# Mutating a nanobody against the toxin RelE

Our target is the addiction module toxin RelE from Oceanicoccus sagamiensis: MKKFAFVNDAAEREYKGLPVDIQDEFGKDLRRIQYGQNPELVIRHLNSLGAGVVELKINGSPAFRCVYVVKYLDTVVVLHSFTKTTNGVDRQAMKVAEQRLKELKAAL

Our starting binder is this nanobody, numbered sequentially along its chain: QVQLVESGGGLVQPGGRLRLSCAASGFTFSSFQMQWYRQSPGTERELVAAISSNGRYTDYGDSVKGRFTISRDNAKTTVYLEMNSLKPEDTATYYCSAVINYEDYWGRGTQVTVSS

Structure prediction before any mutation:
């Protein structure tokens, strides 16, 4: 079973700020990933940010996202969780995830 | 050897319908999400639709939502794209796709042309 971490305190606050049922749904898939299983939610692989970077999706109004990476330290690391508040615009969220991936890599 | 083989493309008039199929082999199909992407010359490849491993969840590109339906048959190891109300803007090469152990796999594509 892989370990689990938030990359930093901000990532943890973001995740814990999601509605509880959303935290539970993402948490089920994060647990599955810890056991080497594939997620059951729809995902987007974010290879441009880095190998092993994946976005879990919960669609709806509002929609929710959870970006994680699995490449490092035998650990599932949550980089960024957010509510989609604008149509189709993820650029700021991707910048946050990318910066936090850089922070994770620097701390290895 | 992962293989993804698309079929069902063709020429259709605006407002028409097509059904694409993607036959998959060489991996445990039921364990992985499947996607359809499309690309027109001079543009980037764009997500059309995605379906979770057990078929329970789907996602659609904004331009096709409400008109296209993705489905899968895990027993036949096949993913489908039902395309309705086709527009000239849907003209593209359509690719079946999966990511398996963090590696991208693509079919060769099937051409869809919507023109009067």
């Amino acid at each position: 079973m892989k370990k689990f971490a938030f990359v930093n305190d901000a990532a943890e606050r973001e995740y814990k700020g999601l509605p509880v049922d959303i935290q539970d749904e993402f948490g089920k898939d994060l647990r599955r990933i810890q056991y080497g299983q594939n997620p059951e939610l729809v995902i987007r692989h974010l290879n441009s940010l880095g190998a092993g970077v994946v976005e879990l999706k919960i669609n709806g109004s509002p929609a929710f996202r959870c970006v994680y990476v699995v490449k490092y330290l035998d650990t599932v690391v949550v980089l960024h969780s957010f509510t989609k508040t604008t149509n189709g615009v993820d650029r700021q969220a991707m910048k946050v995830a990318e910066q936090r991936l850089k922070e994770l890599k620097a701390a290895l | 050897q992962v293989q993804l083989v698309e079929s069902g493309g063709g020429l259709v008039q605006p407002g028409g319908r097509l059904r694409l199929s993607c036959a998959a082999s060489g991996f445990t199909f039921s364990s992985f999400q499947m996607q359809w992407y499309r690309q027109s010359p001079g543009t980037e490849r764009e997500l059309v639709a995605a379906i979770s491993s057990n078929g329970r969840y789907t996602d659609y590109g904004d331009s096709v939502k409400g008109r296209f339906t993705i489905s899968r048959d895990n027993a036949k190891t096949t993913v489908y794209l039902e395309m309705n109300s086709l527009k000239p803007e849907d003209t593209a090469t359509y690719y079946c796709s999966a990511v398996i152990n963090y590696e991208d796999y693509w079919g060769r594509g099937t051409q869809v042309t919507v023109s009067s």

Nothing here is measured, and every structure and outcome we discuss is a computed prediction.

## N54M and D104E

Introducing N54M and D104E is predicted to raise binding to the target. In the binder's CDR2, Asn54 only grazes target Glu40, and methionine finds no lasting partner. In CDR3, the longer Glu104 keeps the hydrogen bond that aspartate makes to target Asn47. The contacts don't explain the gain, but this candidate becomes our reference, the best design so far, on which we build.

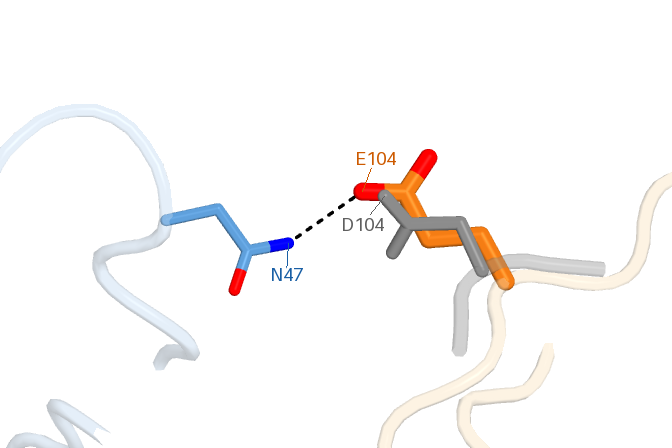
D104E beside target Asn47, with the old side chain in gray, the new one in orange and the target in blue. The close-ups each come from a single predicted structure, whose polar contacts are dashed; the text goes by what most predictions agree on, which may be fewer bonds.

## Q33I

With Q33I on the binder, predicted affinity falls far below the reference. Gln33, in CDR1, rests against target Val42 and Ile43 and hydrogen-bonds to the Ile43 backbone. Isoleucine's side chain cannot form that bond, which may be the trouble, though this candidate's placement is too uncertain for us to read its contacts. We keep glutamine.

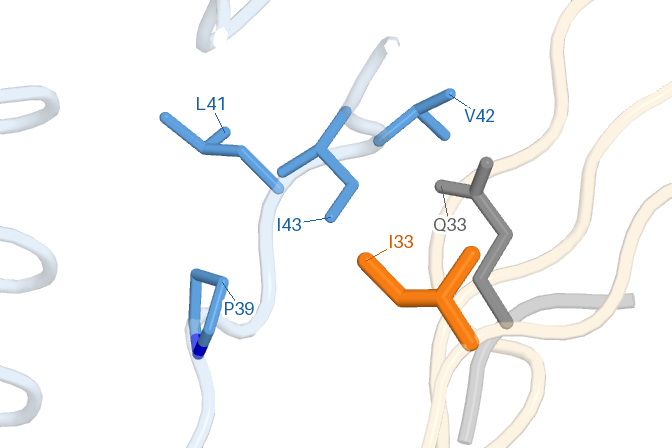
Q33I with target Pro39, Leu41, Val42 and Ile43.

## Q33Y and E104L

The modelled complex between the target and the Q33Y, E104L variant holds together far less tightly than the reference. We are replacing both the glutamine that bonds to target Ile43 and the glutamate that bonds to target Asn47. Tyrosine may be too bulky, and leucine has no polar tip, but no reliable arrangement emerges to tell us which matters. We take neither forward.

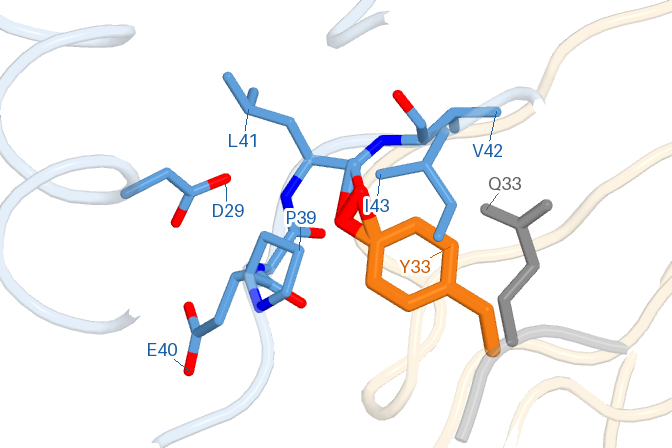
Q33Y with target Asp29 and the stretch from Pro39 to Ile43.

## Y57N and I100T

For the Y57N, I100T variant, the predicted strength of binding grows. In CDR2, Tyr57 hydrogen-bonds to target Glu25 and leans on Glu40 and Leu41. The smaller asparagine stays against Leu41 and bonds to the Glu40 backbone instead. In CDR3, Ile100 has no stable contact, whereas Thr100 touches target Asn38 and bonds through its own backbone to target His45.

The whole nanobody also shifts. Its Val99 moves from target His45 to Ile43, its Tyr102 leaves target Gly52, and its Asn101 now meets target Ile33 and hydrogen-bonds to Tyr68. Perhaps the smaller polar residues let the loops settle better, though we can't credit either alone. Both join the reference.

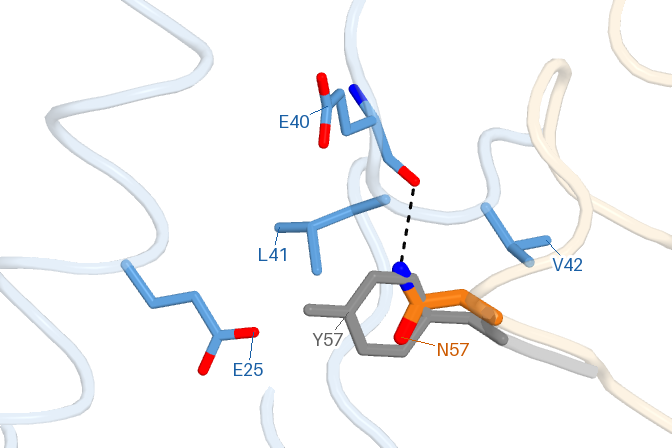
Y57N with target Glu25, Glu40, Leu41 and Val42.

## T58D and V99F

Introducing T58D and V99F is expected to lower binding. Binder position 58 bonds to target Asn59 through its backbone, and aspartate preserves that. At binder position 99, valine sits against target Ile43, while phenylalanine lies against His45 instead. Giving up a snug aliphatic contact could be the cost, but so could the added charge at 58. The reference stands.

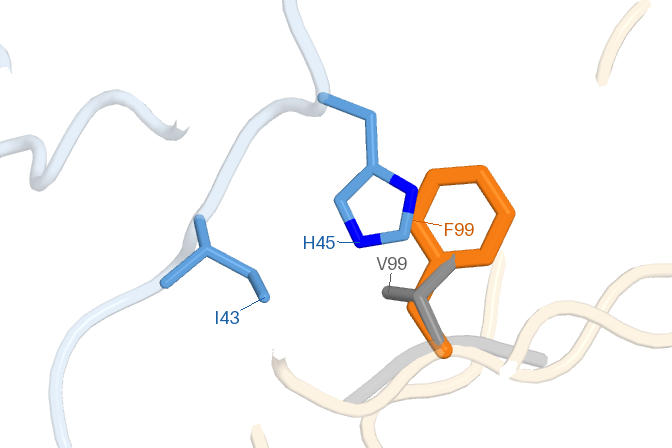
V99F with target Ile43 and His45.

## S52H and Y102W

With S52H and Y102W on the binder, computed affinity decreases relative to the reference. Ser52, in CDR2, hydrogen-bonds to the backbone of target Glu40; histidine still bonds to that residue, but no longer to its backbone. In CDR3, Tyr102 lies against target Lys2 and Val70, whereas tryptophan goes over to Gly36, Gln37 and Asn38.

Although binder Gln33 and Gln35 gain bonds to the target backbone, binder Arg56 loses its salt bridge to Glu40, and binder Asn57 comes off target Leu41. The larger rings seem to rearrange their surroundings, and we drop both.

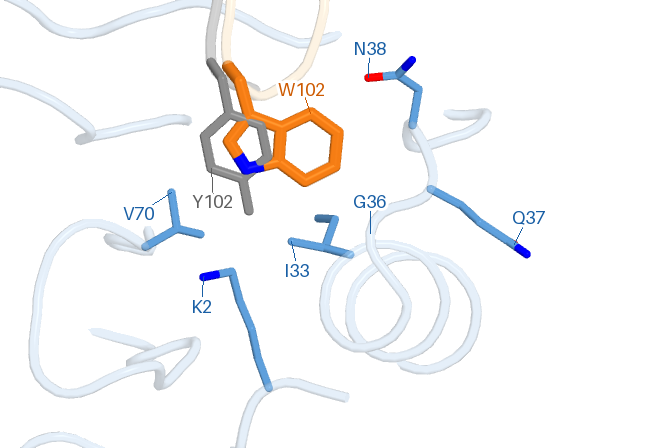
Y102W with target Lys2, Ile33, Gly36, Gln37, Asn38 and Val70.

## T58W and N101F

The complex with the T58W, N101F variant is predicted to be less tight than the reference. Binder Trp58 retains the backbone bond to target Asn59. Binder Phe101 keeps target Ile33 and spreads across Gly36 to Pro39, but gives up asparagine's hydrogen bond to Tyr68. Nearby, binder Tyr102 and Glu104 let go of target Val70 and His45, respectively. Broader contact apparently doesn't repay the specific interactions lost, so we keep the reference.

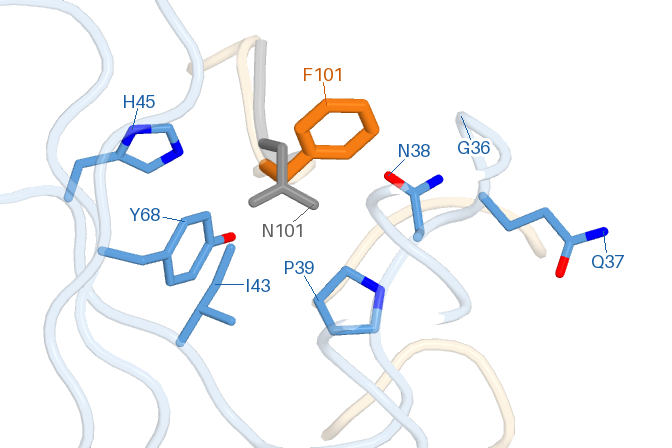
N101F with target Gly36 to Pro39, Ile43, His45 and Tyr68.

## S31E and E104F

For the S31E, E104F variant, the modelled strength of binding shrinks. Position 31, in CDR1, keeps its backbone bond to target Asn38. Binder Glu104 hydrogen-bonds to target His45 and Asn47 in the reference, while phenylalanine merely rests on His45, and binder Asn101 also slips off target Ile33. The missing hydrogen bonds are a plausible cause, although the pairing prevents a firm assignment. Neither mutation stays.

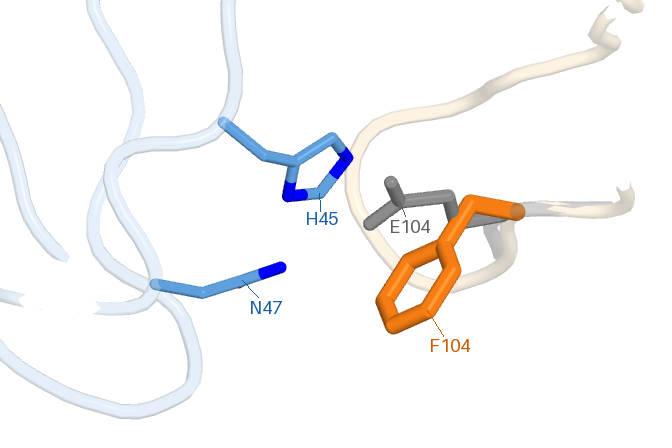
E104F with target His45 and Asn47.

## S52G and N101K

Introducing S52G and N101K is predicted to lower binding sharply. Without serine's hydroxyl, binder Gly52 loses the bond to the target's Glu40 backbone and hardly reaches the surface. Binder Lys101 abandons target Ile33 and Tyr68 for hydrogen bonds with Gly36 and Asn38, and binder Glu104 loses its bond to target His45. It appears that new hydrogen bonds need not be worth the ones they replace. We set this candidate aside.

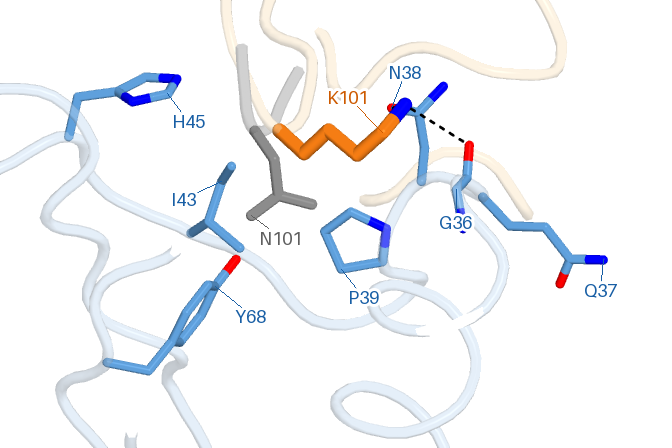
N101K with target Gly36 to Pro39, Ile43, His45 and Tyr68.

## S52H and D59W

With S52H and D59W on the binder, predicted affinity drops steeply from the reference. Asp59, in CDR2, touches target Val42, hydrogen-bonds to target Asn59 and forms a salt bridge with target Lys57. Tryptophan keeps these neighbours but has no charge to offer the lysine.

Binder His52 again misses the target's Glu40 backbone, and binder Arg56 and Asn57 lose their holds on Glu40 and Leu41, despite gains elsewhere. Seeing similar losses in both His52 candidates suggests that histidine crowds this loop. The reference is unchanged.

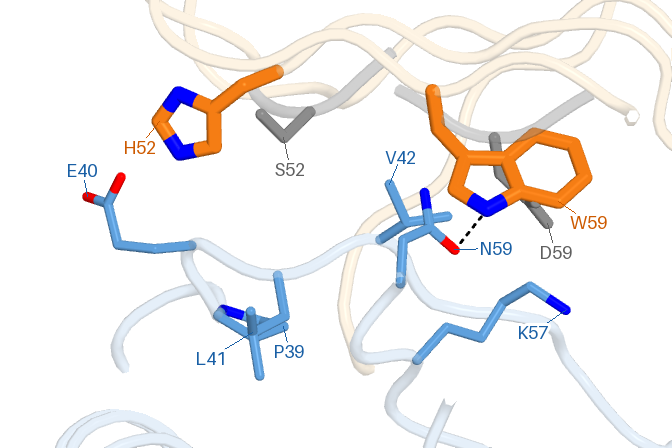
D59W and S52H with target Pro39 to Val42, Lys57 and Asn59.

## S53P

The complex with the S53P variant is computed to be about as tight as the reference. Ser53, in CDR2, only brushes target Pro39. Proline settles against target Glu40, as does binder Met54 beside it. Nonpolar contact with a charged residue probably buys little, and we don't adopt the mutation.

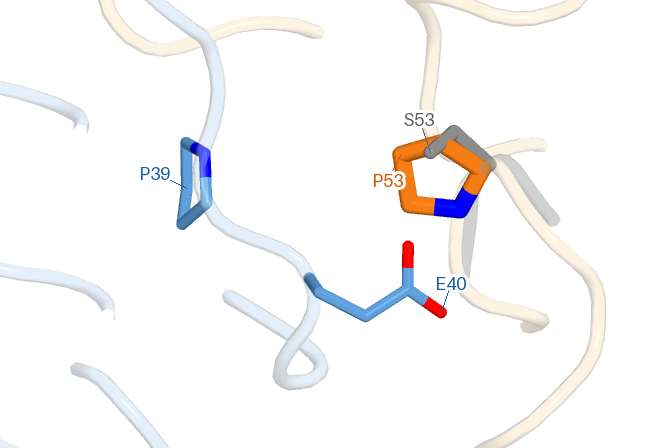
S53P with target Pro39 and Glu40.

## Q33I on the current reference

For the Q33I variant, now made alongside Asn57 and Thr100, the predicted strength of binding shrinks greatly. This time we can read the contacts. Binder Ile33 still sits against target Val42 and Ile43, but the hydrogen bond to the Ile43 backbone is gone, as is the one from binder Glu104 to target His45. Because this is a single mutation that retains its packing partners, we can infer that glutamine's amide matters. Glutamine stays.

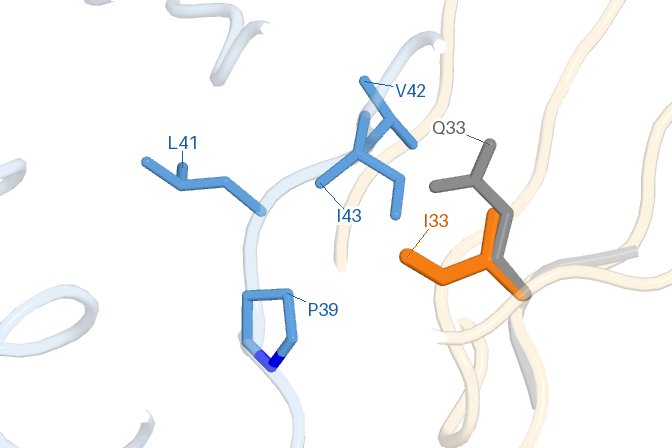
Q33I with target Pro39, Leu41, Val42 and Ile43.

## S31Q

Introducing S31Q is expected to leave binding essentially intact. Binder residue 31 bonds to target Asn38 through its main chain, which glutamine offers just as serine does. The longer side chain adds no contact, and we keep serine.

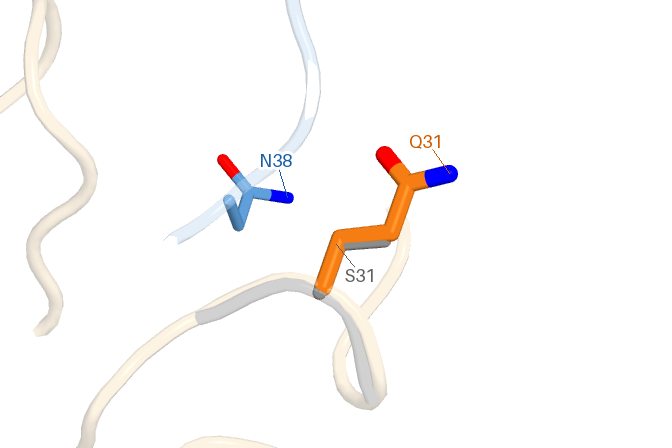
S31Q with target Asn38.

## S31T

With S31T on the binder, modelled affinity roughly matches the reference. The branched threonine makes the same backbone bond to target Asn38, so this position seems tolerant of neutral polar side chains. Again the reference stands.

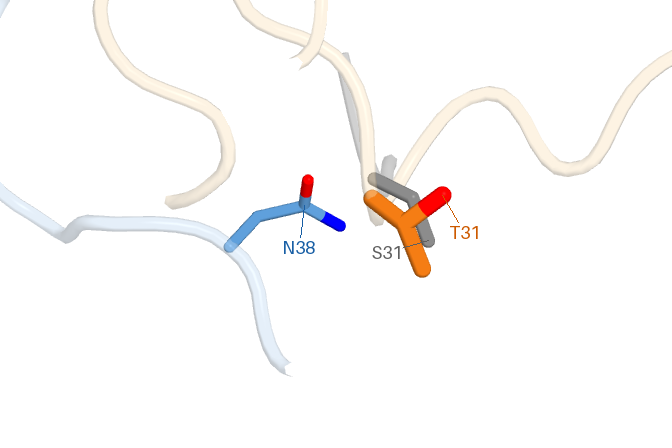
S31T with target Asn38.

## S53R

The complex with the S53R variant is predicted to be tighter than the reference. Where serine scarcely reaches target Pro39, binder Arg53 lies along target Asn38 and Glu40 and forms a salt bridge with the glutamate. Remember that proline also touches Glu40 without a clear benefit, so the complementary charge is the likely difference. We carry this mutation into the reference.

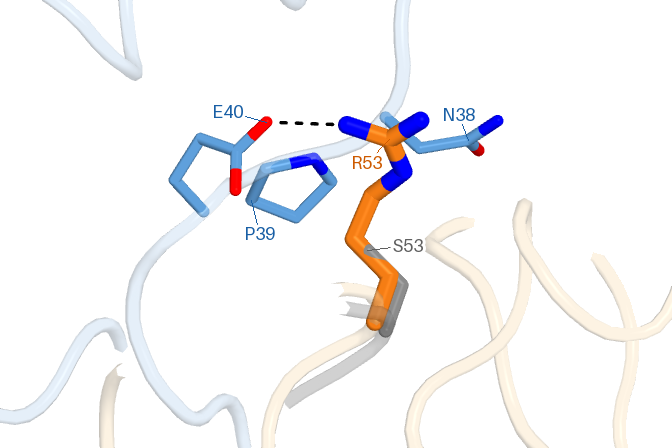
S53R with target Asn38, Pro39 and Glu40.

## D59L and Y102M

For the D59L, Y102M variant, the computed strength of binding shrinks severely. Binder Leu59 remains against target Lys57 and Asn59, but without aspartate's salt bridge or hydrogen bond. Binder Met102 only skims target His45 and Val70, where tyrosine rests on the valine. Binder Ser52 and Asn57 also lose their respective holds on target Glu40 and Leu41. As with tryptophan, removing the charge at 59 looks costly, though neither candidate isolates it. We discard both mutations.

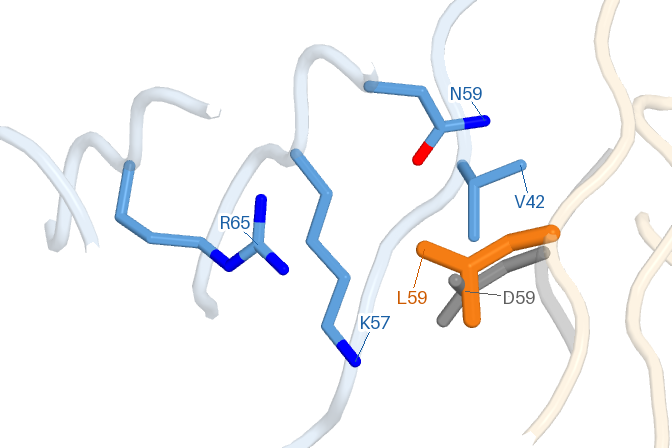
D59L with target Val42, Lys57, Asn59 and Arg65.

## S52Y and E103D

Introducing S52Y and E103D is predicted to lower binding drastically. In the reference, binder Ser52 bonds to the target's Glu40 backbone, while Glu103, in CDR3, has only glancing contact with target His45. The candidate cannot be placed with confidence, so we have no new contacts to compare. A tyrosine too large for serine's place is a reasonable guess, but we can't rule out E103D. We keep neither.

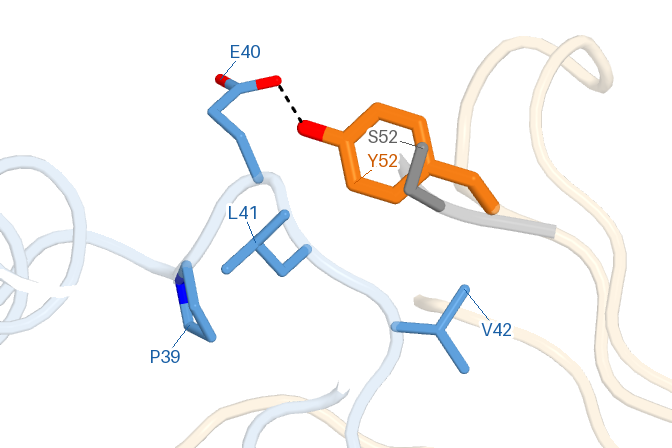
S52Y with target Pro39, Glu40, Leu41 and Val42.

## N54M, D104E, Y57N, I100T and S53R together

Our best design carries these five mutations. It is predicted to bind far better than the starting nanobody, and its interface is modelled with confidence.

Here is its sequence: QVQLVESGGGLVQPGGRLRLSCAASGFTFSSFQMQWYRQSPGTERELVAAISRMGRNTDYGDSVKGRFTISRDNAKTTVYLEMNSLKPEDTATYYCSAVTNYEEYWGRGTQVTVSS

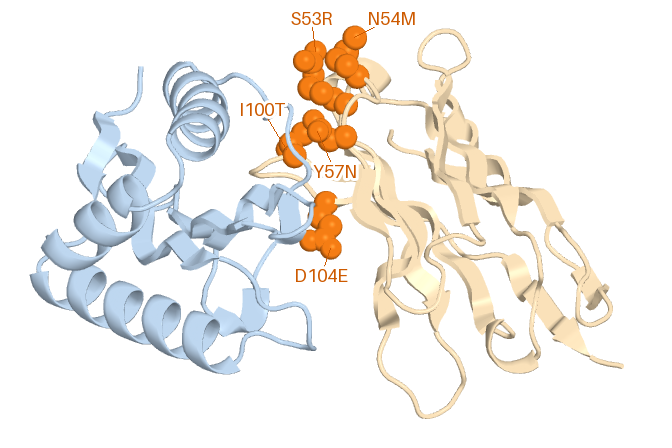
The whole complex, with the target in pale blue, the binder in pale orange and the side chains that differ from the start as orange spheres.

So what does RelE want? The predictions favor polar side chains that reach its backbone between Glu40 and Ile43. Binder Gln33 is the clearest case, with the small Ser52 and Asn57 supported by paired mutations. They also favor matched charges: binder Arg53 and Arg56 at target Glu40, and binder Asp59 at target Lys57.

In CDR3, the favored arrangement puts Val99 on target Ile43 and Tyr102 on target Val70 for packing, with Asn101 hydrogen-bonded to target Tyr68, and with Glu104 and the Thr100 backbone bonded to target His45. Binder position 31 accepts other neutral polar residues without a clear gain.

The predictions argue against isoleucine at binder position 33 and, less certainly because the mutations come in pairs, against rings at 33, 52, 99, 101 or 104, glycine at 52, lysine at 101, replacing Tyr102, or making 59 hydrophobic. Above all, they favor keeping a well-placed hydrogen bond or salt bridge over trading it for more hydrophobic contact.